# Designing an antibody against an Ignisphaera ArsR family regulator

The binder covers a mixed surface on an ArsR family transcriptional regulator from Ignisphaera. A helix and neighbouring strands present hydrophobic side chains there, interspersed with lysines and glutamates.

Target: MFVKRRIQQKILEYLKERGEATDKELLEIIGKEFSISYTDLLKILMYLEIEGYIEVKLLKDSFNIVQKTASKRRIL

Starting antibody Fv: VH: EVQLVQSGAEVKKPGSSVKVSCKASGGDFSINHISWVRQAPGQGLEWMGVIIPILGSTNYAQKFQGRVTITADESTSTAYMELSSLRSEDTAVYYCARRQYGGDSIDYWGQGTLVTVSS VL: NFMLTQPHSVSESPGKTVTISCTRSSGSIGSYNVQWYQQRPGSAPTTVIYEDNKRPSGVPDRFSGSIDSSSNSASLTISGLKTEDEADYYCQSRDSSNYFWVFGGGTKLTVL

Predicted complex (target, then binder):
Amino acid sequence: MFVKRRIQQKILEYLKERGEATDKELLEIIGKEFSISYTDLLKILMYLEIEGYIEVKLLKDSFNIVQKTASKRRIL
Amino acid sequence: EVQLVQSGAEVKKPGSSVKVSCKASGGDFSINHISWVRQAPGQGLEWMGVIIPILGSTNYAQKFQGRVTITADESTSTAYMELSSLRSEDTAVYYCARRQYGGDSIDYWGQGTLVTVSS
Amino acid sequence: NFMLTQPHSVSESPGKTVTISCTRSSGSIGSYNVQWYQQRPGSAPTTVIYEDNKRPSGVPDRFSGSIDSSSNSASLTISGLKTEDEADYYCQSRDSSNYFWVFGGGTKLTVL
């Protein structure tokens, strides 16, 4: 679906600029342009993680998302 | 509190298949990972594969590729592991295990299901 | 992809300290978190160390974990050994995909 691909591209562009972001930050930024649920954002993040573009770390009350530059990055 | 309850012990003949269930209660089944890990008598833990229930996405250890199928039913919060073409060396206790999304450790284990393959 | 190698067995007396090693065959041990699981006879495993050196609630502080980059290994150290510590211990790590896990072969700890 073209909408899903556009959201993925926006997420990766944001992470390229910022280095990292929380799921809450991504939901806010993506929500300015797209109607997306939190669950749909999580699915998109899961697909990006499976494809090797990002890493996701569970925090106390959120997820931290980092653009993956190599398979060598240590998860905090 | 999260609980993982597995189906009961099974006795199978070589060449048949077995399907073990793992019902989760308490917590978010759909977004968390369910792994399957087996342990033959007197042997170590062996990772078989994983599913992300909300996606239906799976990954299998190379040793089991082609023989294992892991599925999940979000409506019943139940994961399944099916192993086909059973051999005597598949005799083991089969565990399901949960990992929170974004975490690296198993936080809950099922009680285990003994599968005995004998002629 | 990679293997985790542990000693087959270790033994030590009550009150003493034991260290169990876990050596990674390829890739850096420090790149991905290492977990340690304890399994007593007849029971499912339980986590005693996660994220290299963290303890779940209820695990005594005499259990500790460490990483040694020079030997490409992780270690579980148990001080003040008790007879209840007699169990099998497994290390575990992952690859870069977070979709592939490996357990070490396991170490039988005997407390005599």

All structures and binding outcomes here are computed, not measured. Binder residues are labelled heavy or light and numbered sequentially along each chain, rather than by an antibody convention.

At the start, heavy I31, I54, L55 and Y101 gather around target M46 on the helix, while heavy Q100 and G102 meet target L58 on a strand. The light chain reaches target I50, K57 and K68. Each variant is built on, and compared with, the best design so far.

## 1. Heavy L55R

Does the binder bind the target better with heavy L55R?

Prediction: No, far worse. In CDR-H2, heavy L55 rests against target K43, M46 and Y47. With arginine, the binder cannot be placed reliably. A positive charge probably suits neither this hydrophobic patch nor the adjacent lysine.

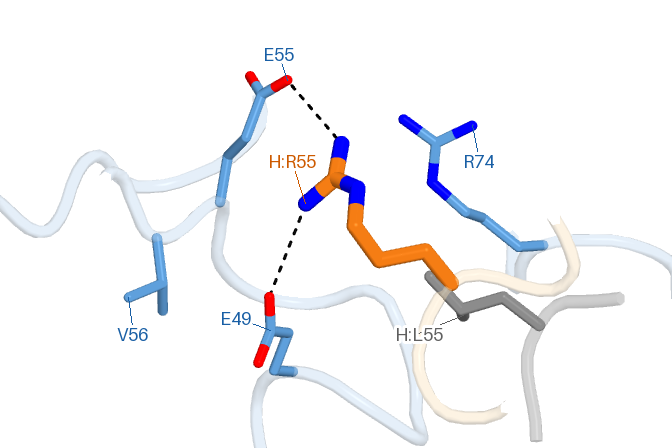
Heavy L55R with target E49, E55, V56 and R74 in blue, the old side chain (gray) overlaid on the pose of the new (orange). Only one of the repeated predictions is pictured each time, with dashes for its possible hydrogen bonds; the text counts only contacts that most of the models share.

## 2. Heavy Y101L

Does heavy Y101L strengthen the binder's hold on the target?

Prediction: No, binding gets much weaker. Heavy Y101 in CDR-H3 contacts target M46, E49, V56 and F63, hydrogen-bonding to E49. Leucine leaves the binding arrangement uncertain, perhaps because spanning helix and strands takes a broad aromatic ring.

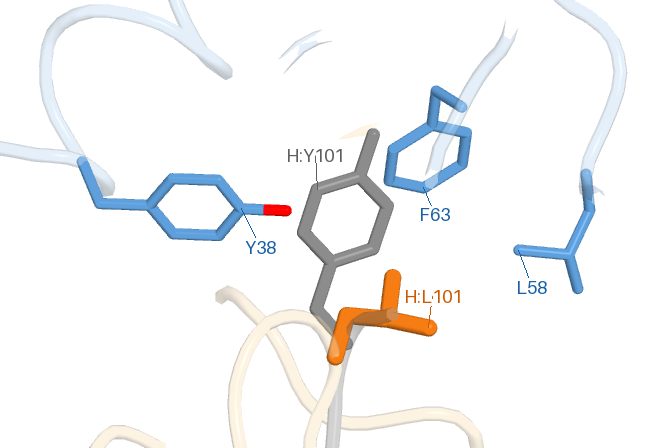
Heavy Y101L, overlaid on the new pose, with target Y38, L58 and F63.

## 3. Heavy I31L

Were the binder to carry heavy I31L, how would it fare?

Prediction: Likely far worse. Heavy I31 in CDR-H1 leans on target M46, and with leucine no dependable complex emerges. Both side chains are hydrophobic and equal in size, which suggests that branching matters here.

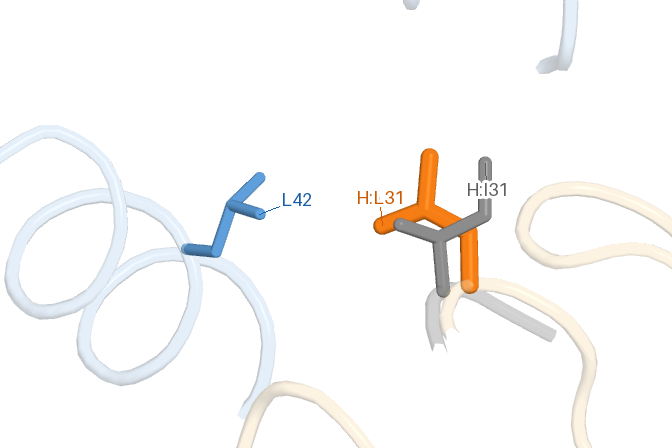
Heavy I31L, overlaid on the new pose, with target L42.

## 4. Light R94L

Does light R94L make the association more or less stable?

Prediction: Much less stable. Light R94 in CDR-L3 has no persistent target contact at this stage, yet replacing it leaves the docking unresolved. The contacts do not explain this.

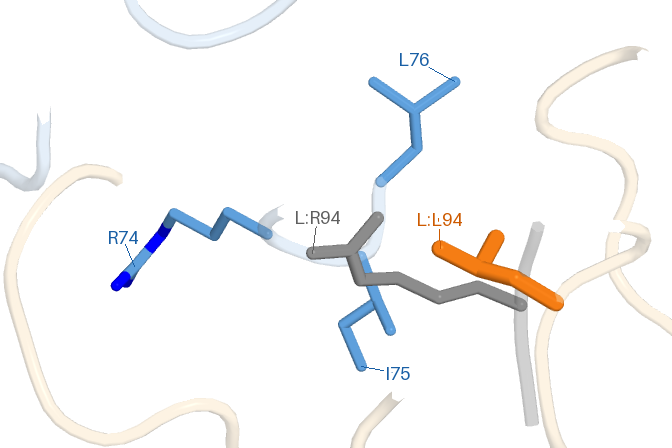
Light R94L, overlaid on the new pose, with target R74, I75 and L76.

## 5. Light E51D

Does the binder bind better with light E51D?

Prediction: No, about the same, and the mutation is not kept. Light E51 in CDR-L2 forms a salt bridge with target K57, which the shorter aspartate loses. That pairing apparently contributes little.

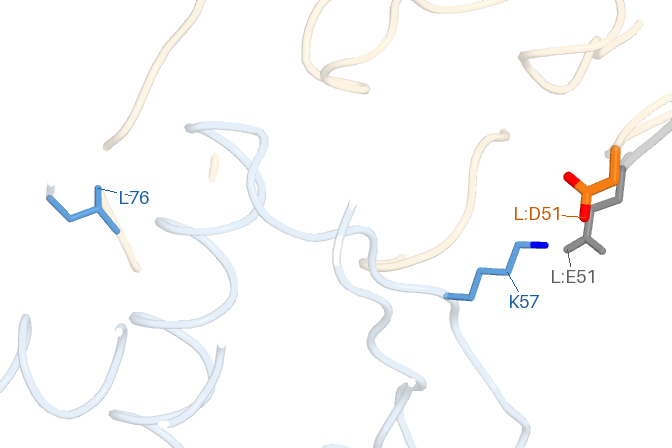
Light E51D with target K57 and L76.

## 6. Light S96T

Does light S96T strengthen the binder's hold?

Prediction: No, binding gets weaker. Light S96 in CDR-L3 makes a backbone hydrogen bond to target K68. With threonine the bond disappears and the binder shifts, possibly because the added methyl group disturbs the loop.

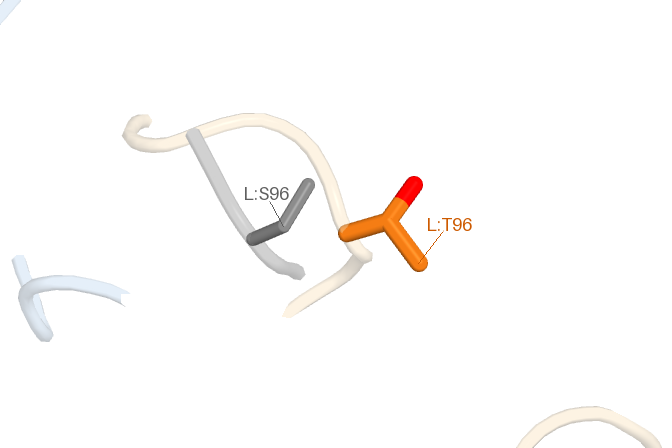
Light S96T, overlaid on the new pose, with no target residue near enough to show.

## 7. Heavy L55I

How would a binder carrying heavy L55I fare?

Prediction: Likely better, and this becomes the best design so far. Isoleucine touches target K43, M46 and Y47, just as leucine does. With the partners unchanged, the gain may reflect a closer hydrophobic fit.

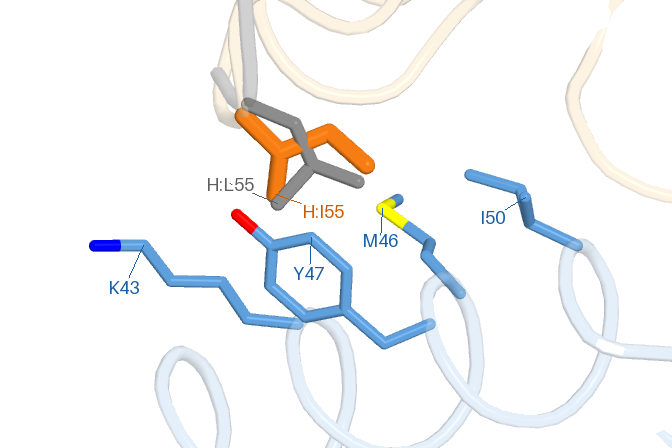
Heavy L55I with target K43, M46, Y47 and I50.

## 8. Heavy Y101N + G102N + D104S + light N98G

Do these mutations make the association more or less stable?

Prediction: Much less stable. Beforehand, heavy Y101 lies against target M46, V56 and F63, and both it and light N98 hydrogen-bond to target E49. Heavy G102 bonds backbone to backbone with target L58, while heavy D104 has no regular partner. Afterwards, no reliable arrangement is found. Losing the ring is a plausible cause, but the effects cannot be separated.

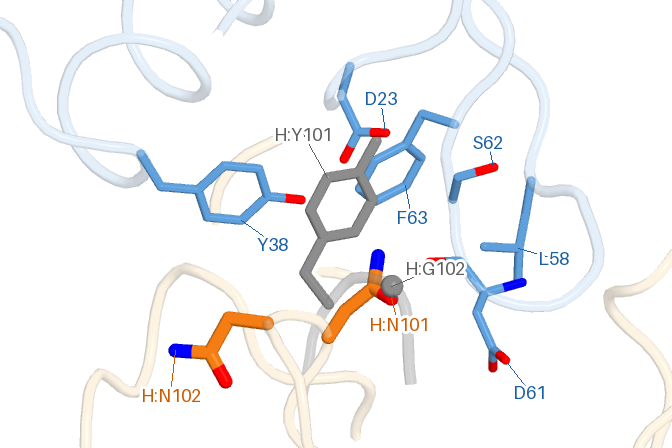
Heavy Y101N + G102N, overlaid on the new pose, with target residues including Y38, L58 and F63.

## 9. Heavy Y101F

Does the binder bind better with heavy Y101F?

Prediction: No, far worse. Phenylalanine still meets target M46, V56 and F63 and also touches L45 and E49, but cannot hydrogen-bond to E49. The binder shifts, light S96 loses target K68, and light Y99 moves against target E49. Covering that carboxylate while removing a polar partner is probably costly.

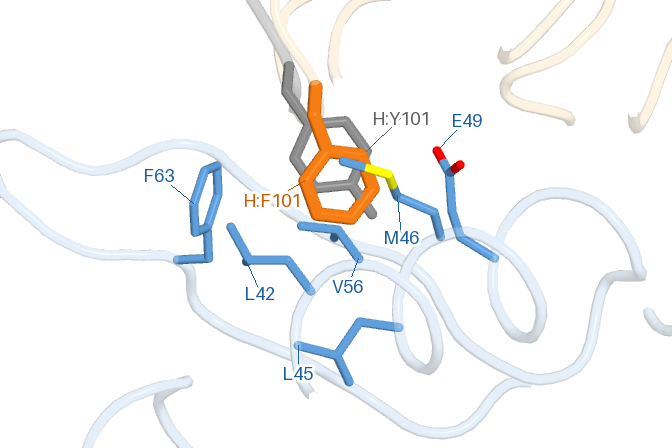
Heavy Y101F with target L42, L45, M46, E49, V56 and F63.

## 10. Heavy I52V

Does heavy I52V strengthen the binder's hold?

Prediction: No, binding gets much weaker. In the best design so far, heavy I52 in CDR-H2 presses on target M46. Valine, one carbon smaller, only grazes target M46 and I50, probably leaving a gap.

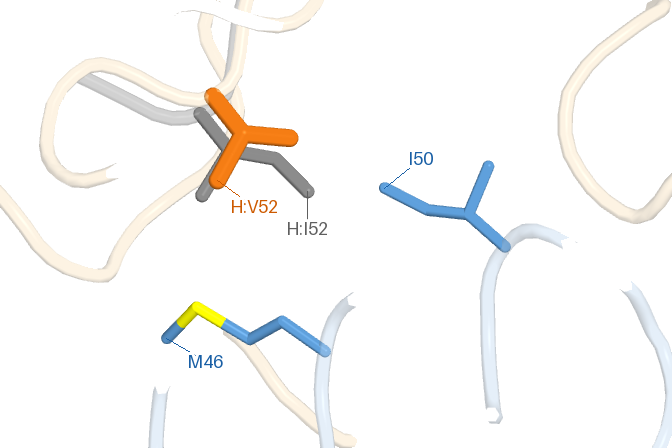
Heavy I52V with target M46 and I50.

## 11. Light N33P

Were the binder to carry light N33P, how would it fare?

Prediction: Likely better, so it is kept alongside heavy L55I. Neither residue at this CDR-L1 position consistently touches the target, but heavy D104 gains a salt bridge with target K57. Proline may act indirectly by restricting the loop's shape.

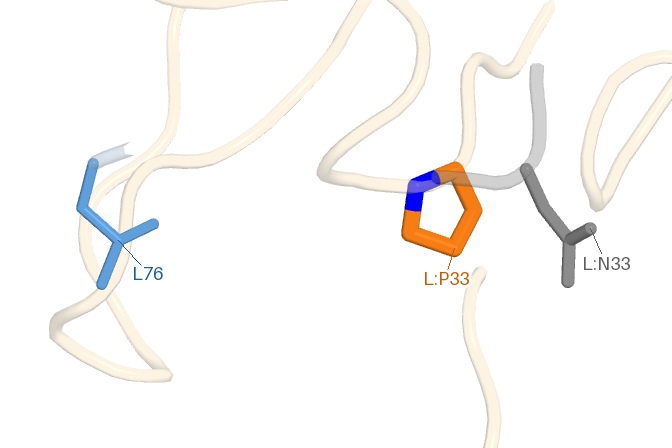
Light N33P with target L76.

## 12. Heavy H33Y + Y101F + light P33N + F100Y

Do these mutations make the association more or less stable?

Prediction: Less stable. Heavy H33 in CDR-H1 has no lasting contact, whereas tyrosine touches target I50 and hydrogen-bonds to E49 and the M46 backbone. Heavy F101 gives up the hydrogen bond to target E49 but reaches L42 and L45. The restored light N33 bonds to target K72, and light position 100 stays unengaged.

The binder shifts, pairing heavy R99 with target E49, light D52 with target K72, and light S96 with target R74. However, heavy I55 loses target M46 and Y47, and heavy Q100 loses target L58. The new polar contacts apparently fail to repay the lost packing, though no single mutation can be blamed.

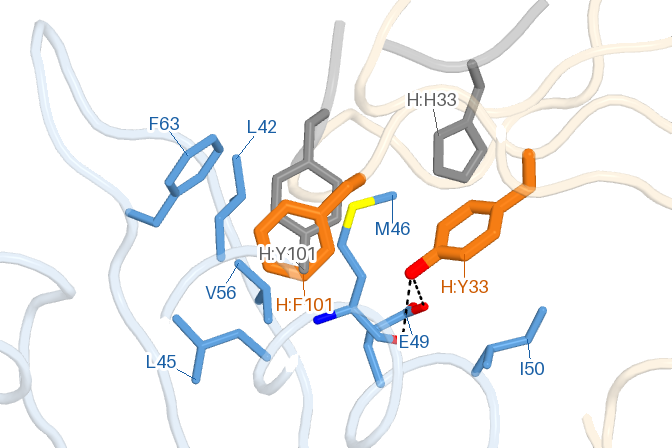
Heavy H33Y + Y101F with target residues including M46, E49, I50 and F63.

## 13. Heavy I55M + G102Y + light S28Y + N98K

Does the binder bind better with these mutations?

Prediction: No, far worse. Beforehand, heavy I55 covers target K43, M46 and Y47, and heavy G102 bonds to the target L58 backbone. Light S28 in CDR-L1 and light N98 have no steady partners. The variant has no trustworthy placement. Tyrosine may crowd the strand that glycine approaches so closely, but the other mutations could also contribute.

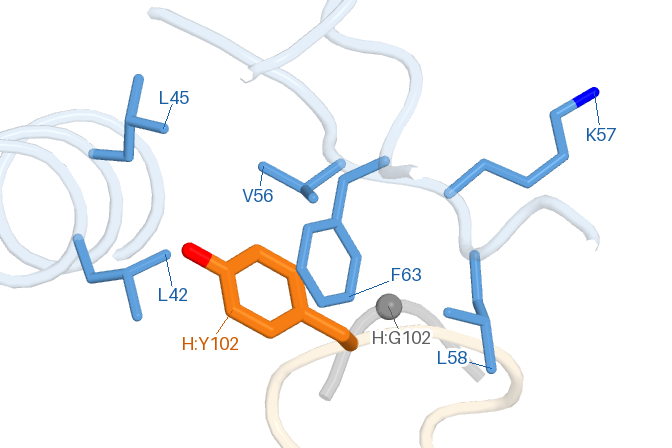
Heavy G102Y with target L42, L45, V56, K57, L58 and F63.

## 14. Heavy I54T

Does heavy I54T strengthen the binder's hold?

Prediction: No, binding gets much weaker. Heavy I54 in CDR-H2 contacts target K43 and M46, but the smaller, more polar threonine retains only K43. The binder slides, bringing heavy S57 and N59 onto target I50, while heavy I31, I55 and Q100 lose target M46, K43 and L58, respectively. Hydrophobic bulk here seems to keep the wider interface aligned.

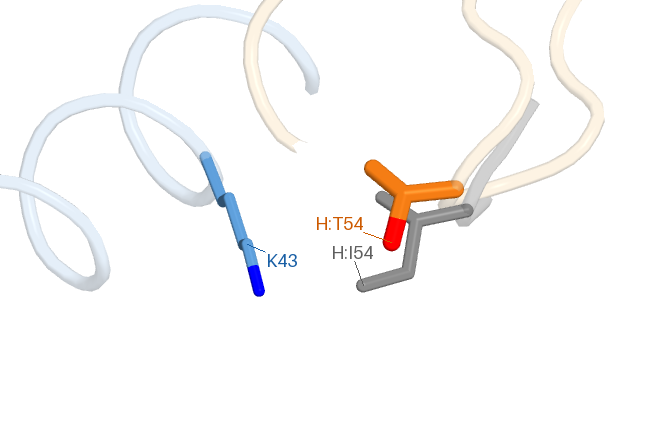
Heavy I54T, overlaid on the new pose, with target K43.

## 15. Heavy I54L + Y101F + light N98R + Y99L

How would a binder carrying these mutations fare?

Prediction: Likely better, and all four are carried forward. Heavy L54 keeps target K43 and M46 and adds T39. Heavy F101 retains target M46, V56 and F63 without the hydrogen bond to E49. In CDR-L3, light R98 replaces an unengaged asparagine, forming salt bridges with target E49 and E55 and a hydrogen bond to the V56 backbone. Light L99 inherits the contact with target I50. The binder shifts, and heavy D104 loses target K57.

Arginine may supply the partner that target E49 loses with the tyrosine hydroxyl. That would explain why phenylalanine is tolerated here, although no mutation's contribution is isolated.

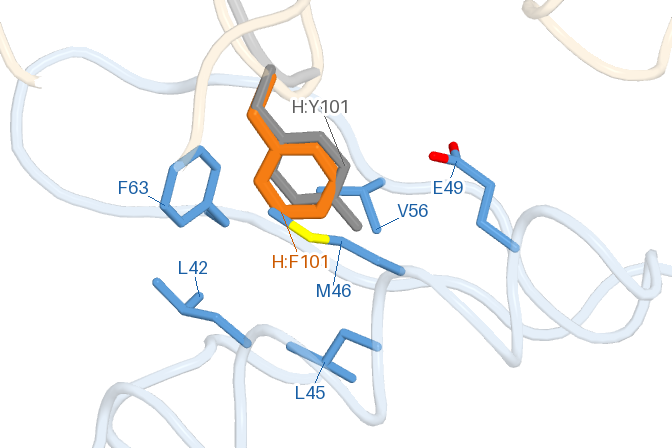
Heavy Y101F with target L42, L45, M46, E49, V56 and F63.

## 16. Heavy Q100D + F101Y + light R98K + L99Y

Do these mutations make the association more or less stable?

Prediction: Much less stable. They alter heavy Q100 against target L58, the ring beside target M46, the arginine bridging target E49 and E55, and the leucine on target I50. The resulting complex is poorly defined. Lysine may not reproduce arginine's bonding network, and aspartate may suit the hydrophobic L58 poorly, but neither is tested alone.

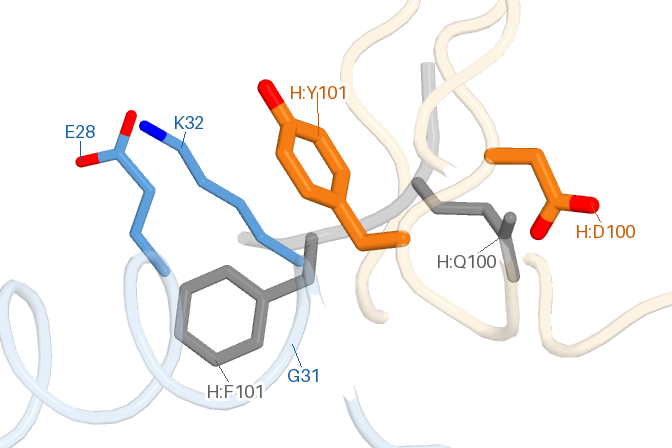
Heavy Q100D + F101Y, overlaid on the new pose, with target E28, G31 and K32.

## 17. Heavy I31S

Does the binder bind better with heavy I31S?

Prediction: No, worse. Isoleucine sits against target M46, which the small, polar serine hardly reaches. Heavy F101 gains contacts with target L42 and L45, apparently not enough to compensate.

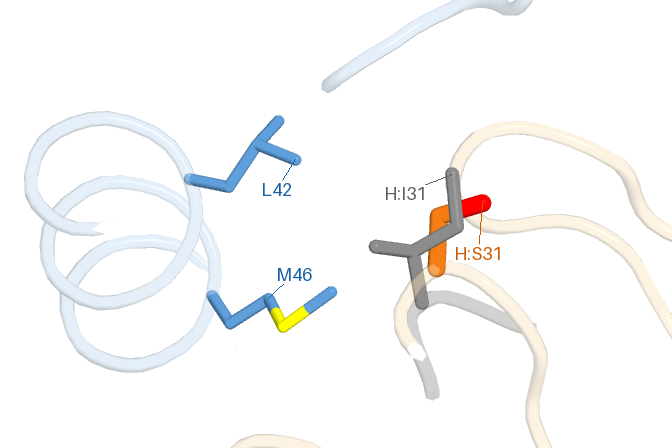
Heavy I31S with target L42 and M46.

## 18. Heavy L54V

Does heavy L54V strengthen the binder's hold?

Prediction: No, binding gets weaker. Valine keeps target K43 and M46 but loses T39, and heavy I31 and I52 both come away from target M46. Heavy I31, heavy F101 and light R98 gain packing against target F63, L45 and E49, respectively, but the looser cover over the methionine probably outweighs this.

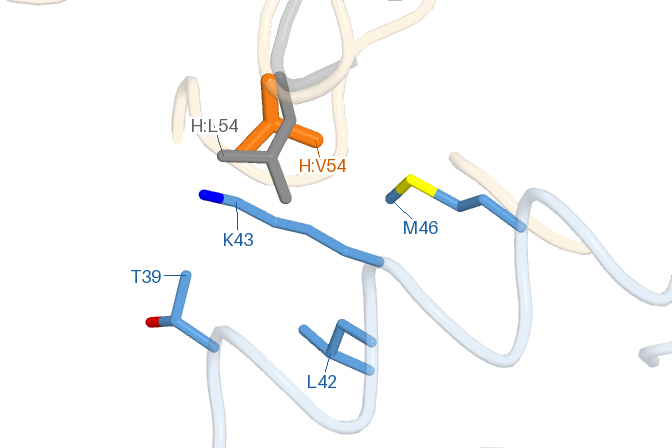
Heavy L54V with target T39, L42, K43 and M46.

## The best design and what the target wants

Variant 15 is the overall best: VH: EVQLVQSGAEVKKPGSSVKVSCKASGGDFSINHISWVRQAPGQGLEWMGVIIPLIGSTNYAQKFQGRVTITADESTSTAYMELSSLRSEDTAVYYCARRQFGGDSIDYWGQGTLVTVSS VL: NFMLTQPHSVSESPGKTVTISCTRSSGSIGSYPVQWYQQRPGSAPTTVIYEDNKRPSGVPDRFSGSIDSSSNSASLTISGLKTEDEADYYCQSRDSSRLFWVFGGGTKLTVL

It carries heavy I54L + L55I + Y101F and light N33P + N98R + Y99L. Its interface is confidently modelled, and it is predicted to bind far better than the starting design.

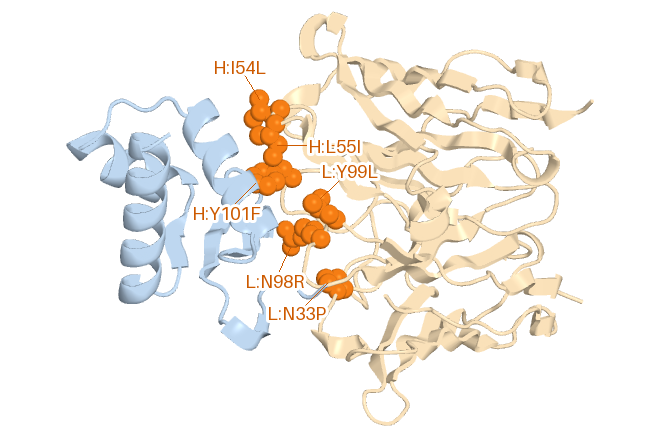
The final complex, with the target pale blue, the binder pale orange and the side chains changed from the start as orange spheres.

The predictions favor a snug hydrophobic cluster around target M46: isoleucines at heavy 31, 52 and 55, leucine at heavy 54, and an aromatic ring at heavy 101 that also reaches target V56 and F63. Light L99 extends this cover to target I50.

They also favor a polar partner for target E49, either the hydroxyl of heavy Y101 or, alongside heavy F101, light R98. In the final model, light R98 and R94 both pair with target E55. Heavy Q100 and G102 hold the strand at target L58, and light S96 bonds to target K68, whereas the salt bridges to target K57 appear dispensable.

The predictions argue against smaller, polar or charged replacements around target M46, against losing the ring at heavy 101 or the arginine at light 94, and against covering target E49 without a partner. Even leucine and isoleucine are not interchangeable, since the predicted preference depends on the position.